Client: The target is the molybdopterin synthase sulfur carrier subunit from Verrucomicrobiota.

Target sequence: MNSEERTVRLLLFAQARELLGFREHWVSVRAEETPREILERIAPGFFEKIPGARVSLDLEYCSWDAPVGDADEMAVLPPVSGG

Starting minibinder: GREELVEALKELEEMLSGEGFRRFREEMEDEEAASKALMYIHYLVAEFEEDENRDIEMVKRNARKLIELLRRYSSSPNARRAIELAERILEELD

Backbone model:
């Protein structure tokens, strides 16, 4: 069981930025946490309001349910519009 | 002007579709590079959806990174087009 905390820079764009009111925020995380878990605790109800948002870790797309691991940056990107 | 910038970003946004990713992947024959290119495109498009507090330097940096990545994939029509659009964005921001 690894319980070490580390810091990740959370970057928000577009709708997420409007909803939460900031562009970036430093967040304490555990490596086994997922972006979904992190965002649910920072912004309860986020996925109800922006259900198609995407996430990247260190400038690479990832699953919302993959562990954050040793990433330094997590970005929340708006949904891709189908038009 | 701003209209040309908006048009370039709209065309880049169309490349983010599921079909856009598939075409990049097929044309570039490099899934990692294709995913990275689409991620840069996504960052560019997302930053311009806001009317305020745009980080213009991040936009320029990411546009340059997209161009740098895609120049070695010049056999891909979508890569060539993305380069053209990114260059147009840089011109409009200068």
């Amino acid at each position: 069981m690894n319980s070490e905390e580390r810091t990740v820079r959370l970057l928000l764009f577009a709708q997420a930025r409007e909803l939460l009111g900031f562009r970036e925020h430093w967040v304490s995380v555990r490596a086994e946490e997922t972006p979904r878990e992190i965002l649910e605790r920072i912004a309860p109800g986020f996925f109800e309001k922006i259900p198609g948002a995407r996430v990247s870790l260190d400038l690479e797309y990832c699953s919302w349910d993959a562990p954050v691991g040793d990433a330094d940056e997590m970005a929340v990107l708006p949904p891709v519009s189908g038009g | 002007g701003r209209e040309e910038l908006v048009e370039a970003l709209k065309e880049l946004e169309e490349m983010l579709s599921g079909e856009g990713f598939r075409r990049f992947r097929e044309e570039m024959e490099d899934e990692e590079a294709a995913s990275k290119a689409l991620m840069y495109i996504h960052y560019l498009v997302a930053e311009f959806e806001e009317d305020e507090n745009r980080d213009i330097e991040m936009v320029k940096r990411n546009a340059r990174k997209l161009i740098e990545l895609l120049r070695r994939y010049s056999s891909s029509p979508n890569a060539r087009r993305a380069i053209e659009l990114a260059e147009r964005i840089l011109e409009e921001l200068d």

Consultant: The structures and outcomes we discuss are a model's predictions, plausible but unconfirmed by measurement.

Client: The first mutant changes the binder's methionine 39 to valine and glutamate 50 to leucine. Met39, in helix 3, rests on target Leu59 and Tyr61; loop residue Glu50 touches target Ala14 and Arg17, near Glu18. Is it predicted to bind worse than the start?

Consultant: No, far better, and it becomes the working design. Val39 keeps both partners and adds target Ser56 and Glu60, while Leu50 lies against target Ala14 and Glu18. A compact side chain may seat the helix better, and leucine removes a likely repulsion between acids. Either could explain the gain.

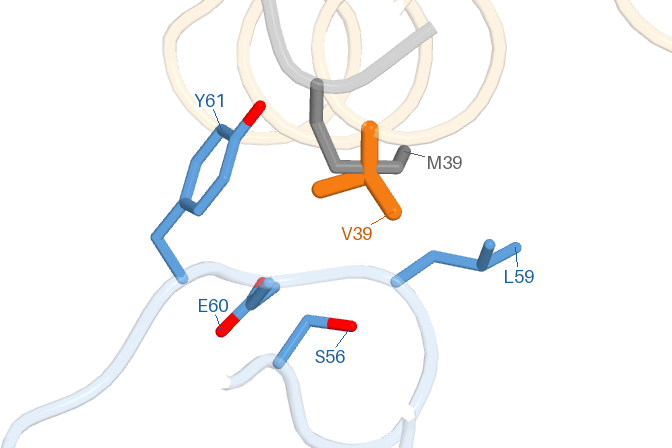
Methionine 39 to valine beside target Ser56, Leu59, Glu60 and Tyr61, with the old side chain gray, the new orange and the target's residues blue. These views use one predicted model apiece and draw its polar contacts as dashes; a bond that most other predictions lack is treated as absent in the text.

Client: In helix 3, Glu32 sits near target Glu60, and Glu47 forms a salt bridge with target Arg17. With glutamate 32 to arginine and glutamate 47 to arginine, which way would binding move?

Consultant: Sharply downward, the model predicts. Arg32 pairs with target Glu60, but Arg47 loses its bridge and approaches target Arg23. Placing a positive charge beside the target's arginines probably outweighs the new pairing.

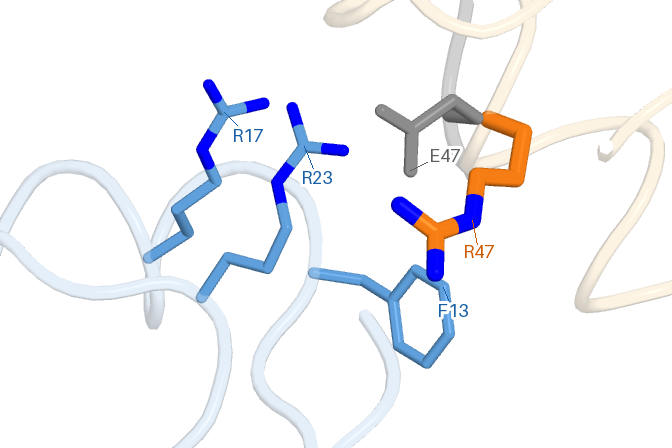
Glutamate 47 to arginine, with target Phe13, Arg17 and Arg23.

Client: Could serine 35 to proline and histidine 42 to glutamine boost predicted affinity? In helix 3, Ser35 grazes target Leu59 through Tyr61. His42 hydrogen-bonds to target Tyr61 and the Pro78 backbone, and touches Leu77 and Val80.

Consultant: No, predicted binding falls greatly. Gln42 keeps the hydrogen bonds but loses target Val80. The histidine ring's packing may matter, and proline may distort the helix.

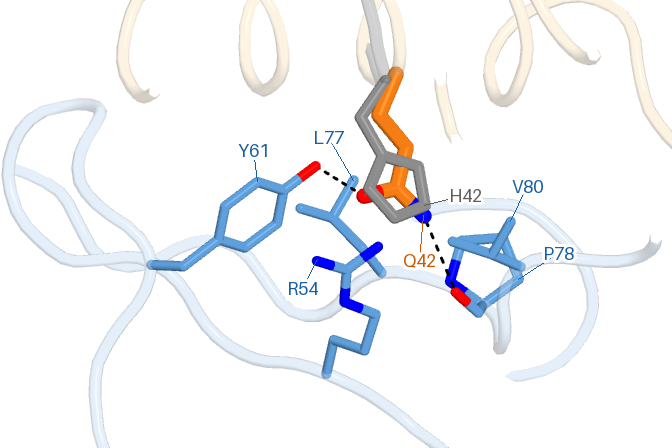
Histidine 42 to glutamine, with target Tyr61, Leu77, Pro78 and Val80.

Client: At those same positions, do serine 35 to tryptophan and histidine 42 to valine make a stronger predicted binder?

Consultant: No, a far weaker one. The model finds no reliable arrangement for the complex, so new contacts are unknown. Valine cannot make histidine's side-chain hydrogen bonds, and tryptophan may be too bulky.

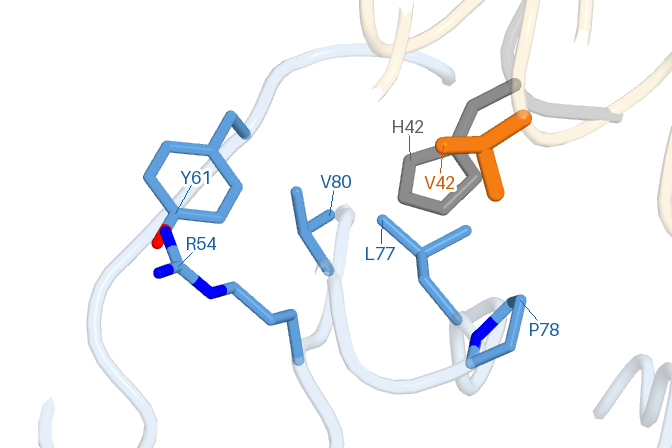
Histidine 42 to valine, with target Tyr61, Leu77, Pro78 and Val80.

Client: Take tyrosine 43 to methionine and glutamate 49 to glutamine, in helix 3. Tyr43 touches target Leu11, Phe13, Leu59, Ala75 and Leu77 and hydrogen-bonds to Glu73; the binder's Glu49 meets target Ala14 and Pro78. Is predicted binding worse?

Consultant: No, it's better, and both mutations join the working design. Met43 contacts target Phe13 and Leu77, Gln49 reaches target Val80, and binder Ser35 now hydrogen-bonds to the target's Tyr61 backbone. Although methionine touches less, its flexibility may let the helix settle more favorably.

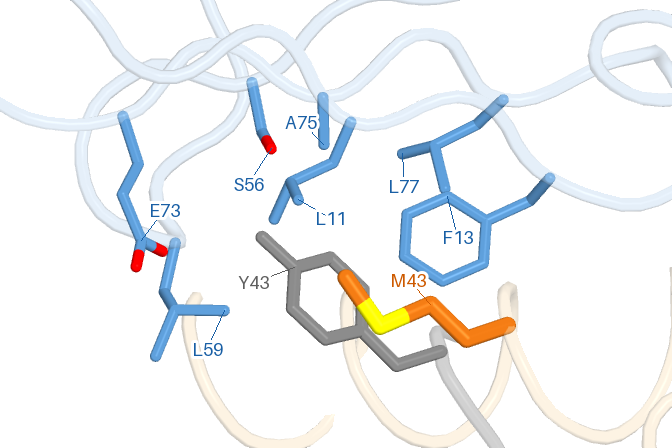
Tyrosine 43 to methionine, with target Leu11, Phe13, Leu59, Glu73 and Leu77.

Client: Suppose we add serine 35 to alanine and aspartate 55 to asparagine. Ser35 has that backbone bond and touches target Glu60; loop residue Asp55 forms a salt bridge with target Arg23. Where does binding go?

Consultant: Far downward, in the prediction. Ala35 only brushes target Leu59 and Tyr61, and Asn55 scarcely reaches target Arg23. Removing a hydroxyl and a charge together probably costs useful polar interactions.

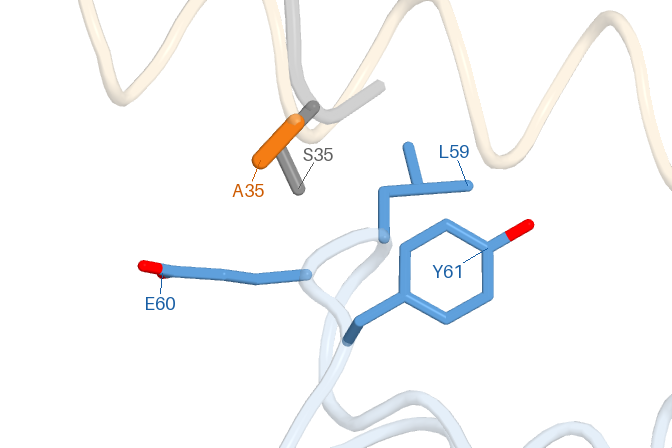
Serine 35 to alanine, with target Leu59, Glu60 and Tyr61.

Client: Could valine 39 to isoleucine and leucine 50 to glutamine raise modelled affinity? Val39 nestles among target Ser56, Leu59, Glu60 and Tyr61, and Leu50 covers target Ala14, Gln15 and Glu18.

Consultant: No, they are expected to reduce it. Ile39 keeps the same partners, but binder Ser35 loses its hydrogen bond, and Gln50 retains only target Ala14. The extra bulk may nudge the helix, while polar glutamine may cover its patch less well.

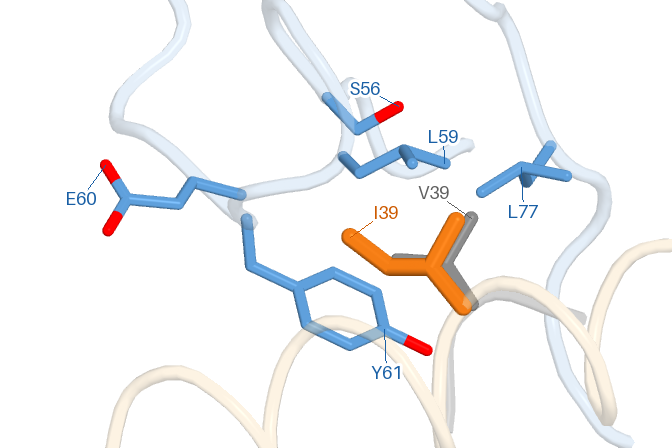
Valine 39 to isoleucine, with target Ser56, Leu59, Glu60 and Tyr61.

Client: From those same contacts, is valine 39 to methionine with leucine 50 to serine a stronger binder in the model?

Consultant: No, much weaker. Met39 trades target Glu60 for Leu77, Ser50 loses target Gln15, and binder Ser35 again loses its bond. This suggests a preference for a compact residue at 39 and a sizeable hydrophobic one at 50, though neither is changed alone.

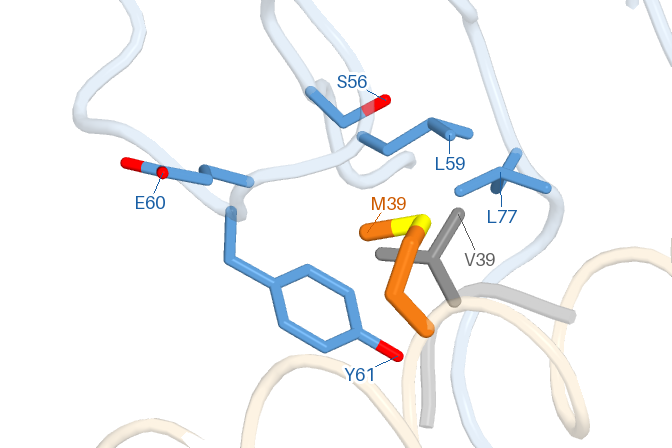
Valine 39 to methionine, with target Ser56, Leu59, Tyr61 and Leu77.

Client: Consider leucine 16 to valine and lysine 36 to glutamate. Leu16, in helix 1, touches target Val80; Lys36, in helix 3, lies against target Leu59, their backbones hydrogen-bonded. Is this mutant predicted to bind worse?

Consultant: Yes, far worse. Val16 hardly reaches the target, and Glu36 still touches target Leu59 but without the bond. Shortening residue 16 may loosen packing, and an acid may be unwelcome near target Asp58 and Glu60.

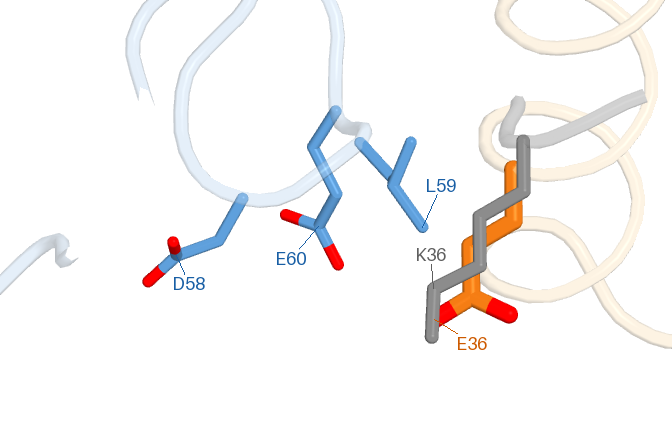
Lysine 36 to glutamate, with target Asp58, Leu59 and Glu60.

Client: If the working design acquires valine 39 to arginine and methionine 43 to phenylalanine, how does binding shift? Val39 sits against the target's Leu59 loop, and Met43 against target Phe13 and Leu77.

Consultant: Steeply downward, by prediction, with no dependable placement of the binder. Larger side chains on neighboring helical turns may overcrowd the interface, and burying arginine's charge is generally costly.

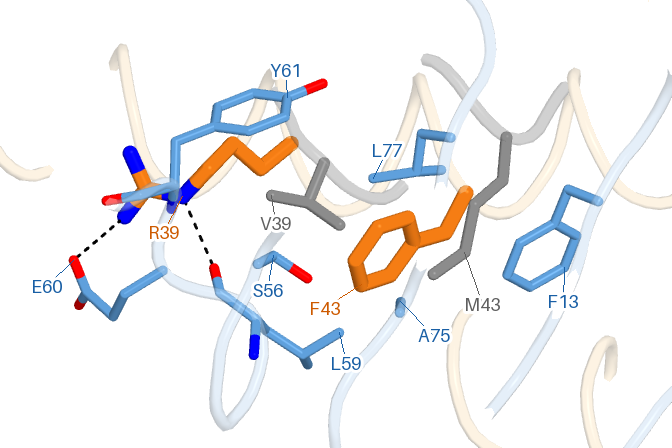
Valine 39 to arginine and methionine 43 to phenylalanine, with target Phe13, Leu59, Tyr61 and Leu77.

Client: Could serine 35 to asparagine and alanine 46 to valine boost computed affinity? Ser35 contacts target Glu60 and the Tyr61 backbone; Ala46, also in helix 3, just skims target Ala14, Pro78 and Val80.

Consultant: Yes, predicted binding improves, and both are carried forward. Val46 sits against all those nonpolar residues, apparently filling spare room. Asn35 hydrogen-bonds to target Glu60, and binder Gln49 gains bonds to target Ser81 and the Pro79 backbone. Packing and polar contacts may both contribute.

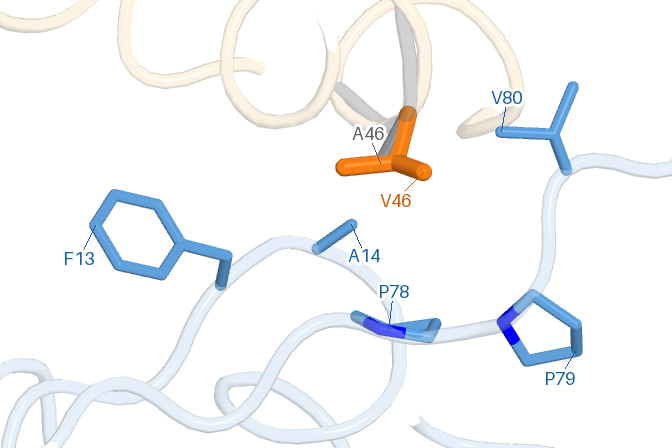
Alanine 46 to valine, with target Ala14, Pro78 and Val80.

Client: In helix 1, Glu13 touches target Val80, while Glu14 has no lasting target contact. Do glutamate 13 to asparagine and glutamate 14 to alanine give a stronger binder?

Consultant: No, predicted binding is about equivalent, so the working design stays. Asn13 keeps target Val80 and hydrogen-bonds to the Ser81 backbone. A bond to the target's tail may offer little over bonding to water.

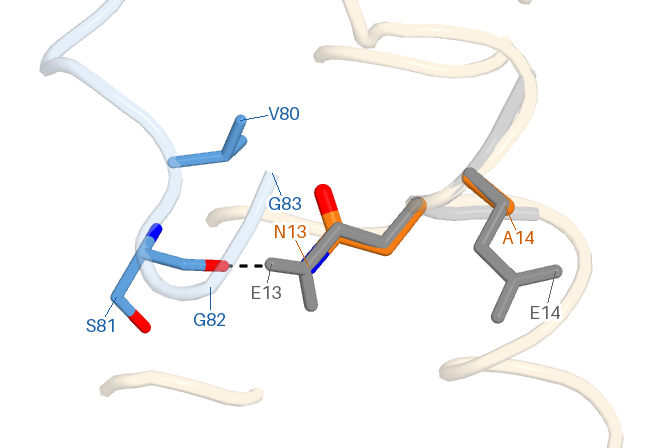
Glutamate 13 to asparagine and glutamate 14 to alanine, with target Val80 through Gly83.

Client: What about alanine 33 to serine and valine 46 to histidine? In helix 3, Ala33 has no regular target partner, while Val46 meets target Ala14, Pro78 and Val80. Is modelled binding worse?

Consultant: Yes, much worse. His46 adds target Phe13, Leu77 and a bond to the Pro78 backbone, but binder Gln49 loses its bond to target Pro79. The larger, more polar ring may disturb its neighbors despite touching more.

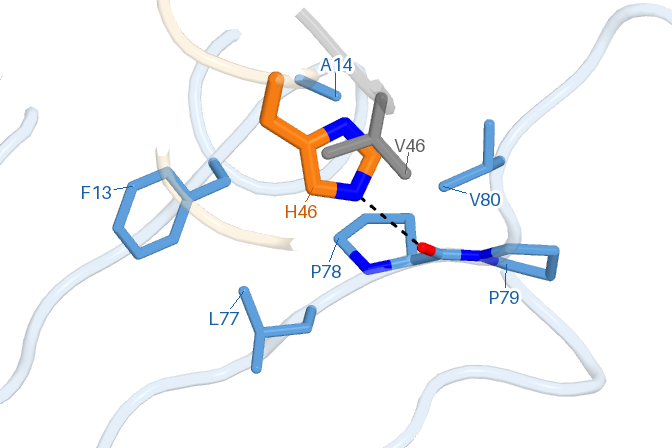
Valine 46 to histidine, with target Phe13, Ala14, Leu77, Pro78 and Val80.

Client: Which way would valine 6 to isoleucine and asparagine 62 to serine move binding? Val6, in helix 1, makes no persistent target contact, and Asn62, in helix 4, grazes target Phe13.

Consultant: Downward, the model suggests. Neither new residue holds a target contact, and binder Phe21 leaves target Tyr61. The contacts offer no clear explanation.

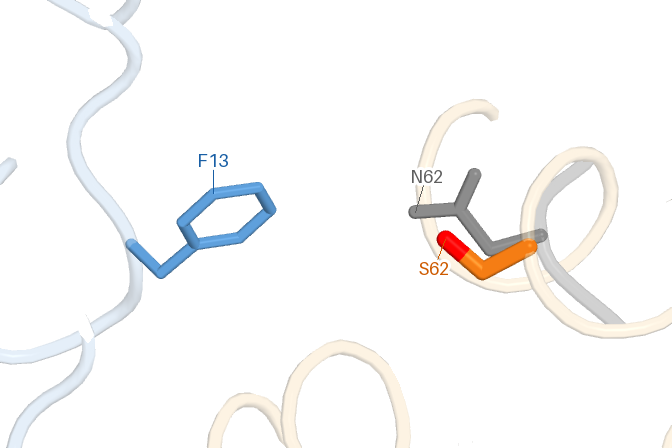
Asparagine 62 to serine, with target Phe13.

Client: Could glutamate 13 to asparagine help alongside arginine 72 to proline? Glu13 touches target Val80, and Arg72 lies in a binder loop without a stable target partner.

Consultant: No, predicted binding stays roughly level, and neither is kept. Asn13 again bonds to the target's Ser81 backbone, while Pro72 finds no partner. That extra hydrogen bond again seems to add little.

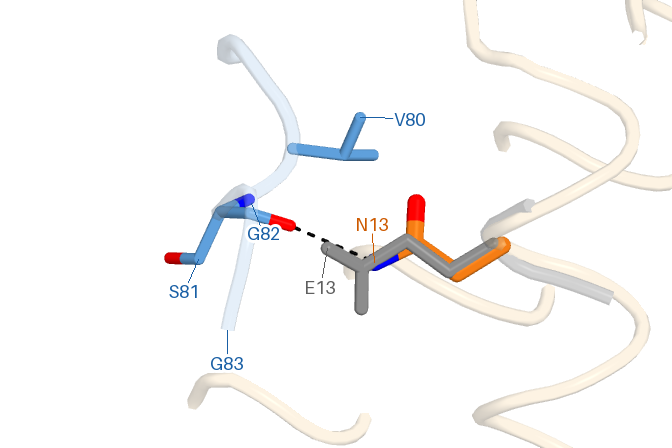
Glutamate 13 to asparagine, with target Val80 and Ser81.

Client: Is leucine 38 to phenylalanine with glutamine 49 to glutamate predicted to bind more strongly? In helix 3, Leu38's backbone hydrogen-bonds to target Tyr61, and Gln49 bonds to target Pro79 and Ser81.

Consultant: No, far more weakly. Phe38 only brushes target Tyr61, and Glu49 scarcely meets target Ser81 and Gly82. Glutamate lacks glutamine's hydrogen-bond-donating amide, which plausibly explains part of the loss.

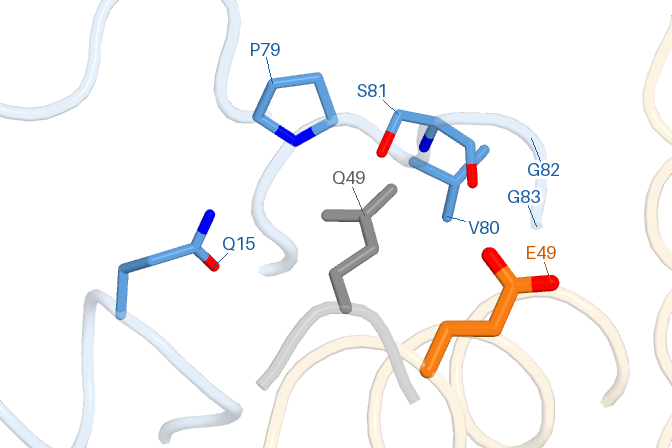
Glutamine 49 to glutamate, with target Pro79, Ser81 and Gly82.

Client: Now take histidine 42 to glutamine and glutamine 49 to tyrosine. His42 bonds to target Tyr61 and Pro78 and touches Arg54, Leu77 and Val80; the binder's Gln49 holds the target's tail. Is binding expected to be worse?

Consultant: Yes, by a wide margin, and the modelled complex is too uncertain to read contacts from. Disturbing both residues may release the binder's hold on the stretch from target Pro78 to Ser81.

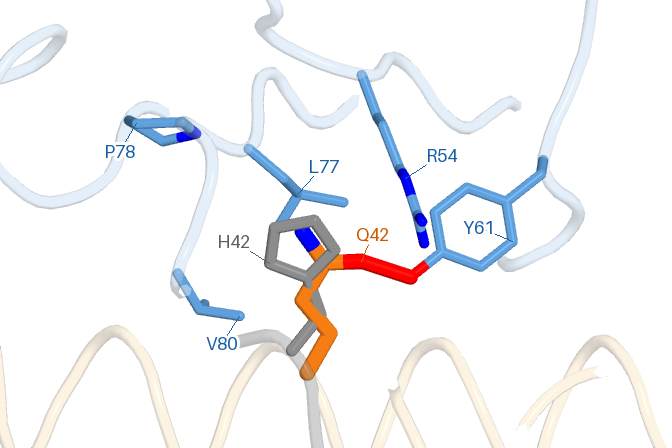
Histidine 42 to glutamine, with target Arg54, Tyr61, Leu77, Pro78 and Val80.

Client: Where would tyrosine 40 to isoleucine and asparagine 53 to glutamate take binding? Tyr40, in helix 3, leans on target Leu59, and loop residue Asn53 bonds through its backbone to target Arg17.

Consultant: Downward, as modelled. Ile40 still meets target Leu59, but Glu53's backbone bonds to target Arg23 instead. Binder Val46 also loses target Ala14, hinting at a less favorable seating.

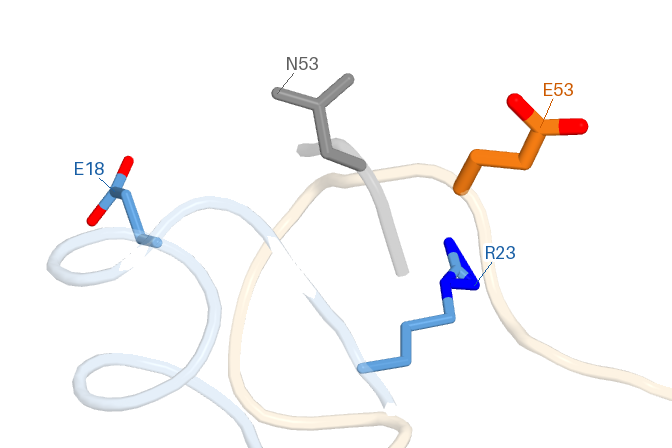
Asparagine 53 to glutamate, with target Glu18 and Arg23.

Client: Could glutamine 49 to glutamate with methionine 58 to valine boost predicted affinity? Gln49 bonds to target Pro79 and Ser81, and Met58, in helix 4, rests on target Phe13.

Consultant: No, a large drop is predicted. Glu49 keeps only the bond to the target's Ser81 backbone, while Val58 touches target Phe13 and Arg23. The missing amide is again a suspect, although the shorter residue at 58 may contribute.

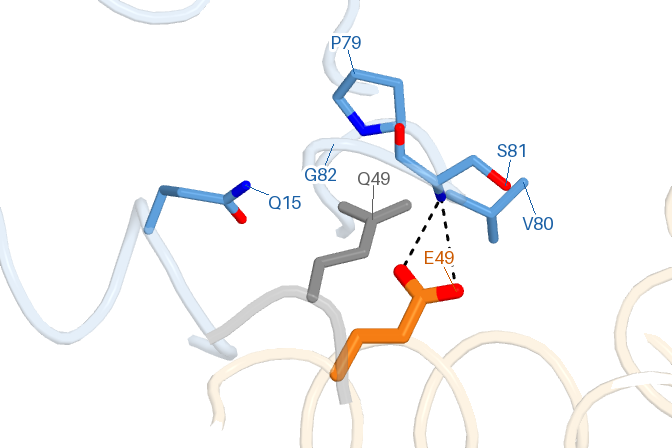
Glutamine 49 to glutamate, with target Gln15, Pro79 and Ser81.

Client: Which design comes out best overall?

Consultant: The working design carrying Asn35, Val39, Met43, Val46, Gln49 and Leu50. Its interface is confidently modelled, and it is predicted to bind far better than the start.

Final sequence: GREELVEALKELEEMLSGEGFRRFREEMEDEEAANKALVYIHMLVVEFQLDENRDIEMVKRNARKLIELLRRYSSSPNARRAIELAERILEELD

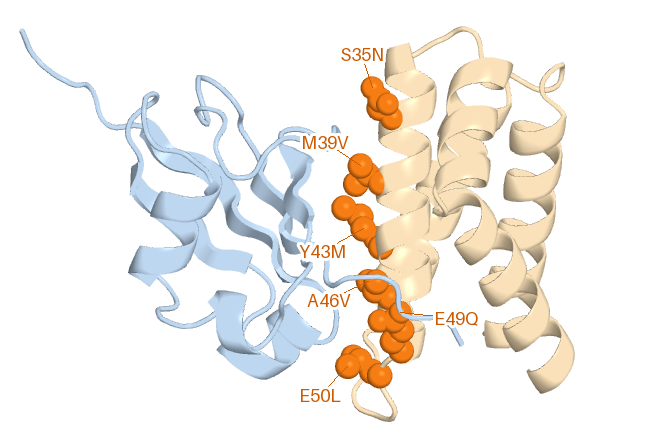
The whole final complex, with the target pale blue, the binder pale orange and side chains that differ from the start as orange spheres.

Client: What does this target want from a binder?

Consultant: The mutations come in pairs, so individual preferences are inferences, but the predictions favor an interface carried by helix 3 with modestly sized hydrophobic side chains. That means valine at 39 against target Leu59 and Tyr61, methionine at 43 against target Phe13, and valine at 46 among target Ala14, Pro78 and Val80. Leucine at 50 extends that surface.

They also favor well-placed polar groups: Asn35 for target Glu60, His42 for target Tyr61 and Pro78, and a neutral amide at 49 for target Pro79 and Ser81. Acids at binder positions 47 and 55 complement target Arg17 and Arg23.

The predictions disfavor outgrowing valine at 39 or 46, replacing His42, putting a polar residue at 50, or placing glutamate at 36 or 49 or arginine at 47. Extra contacts appear worthwhile only when they suit the fit of the whole helix.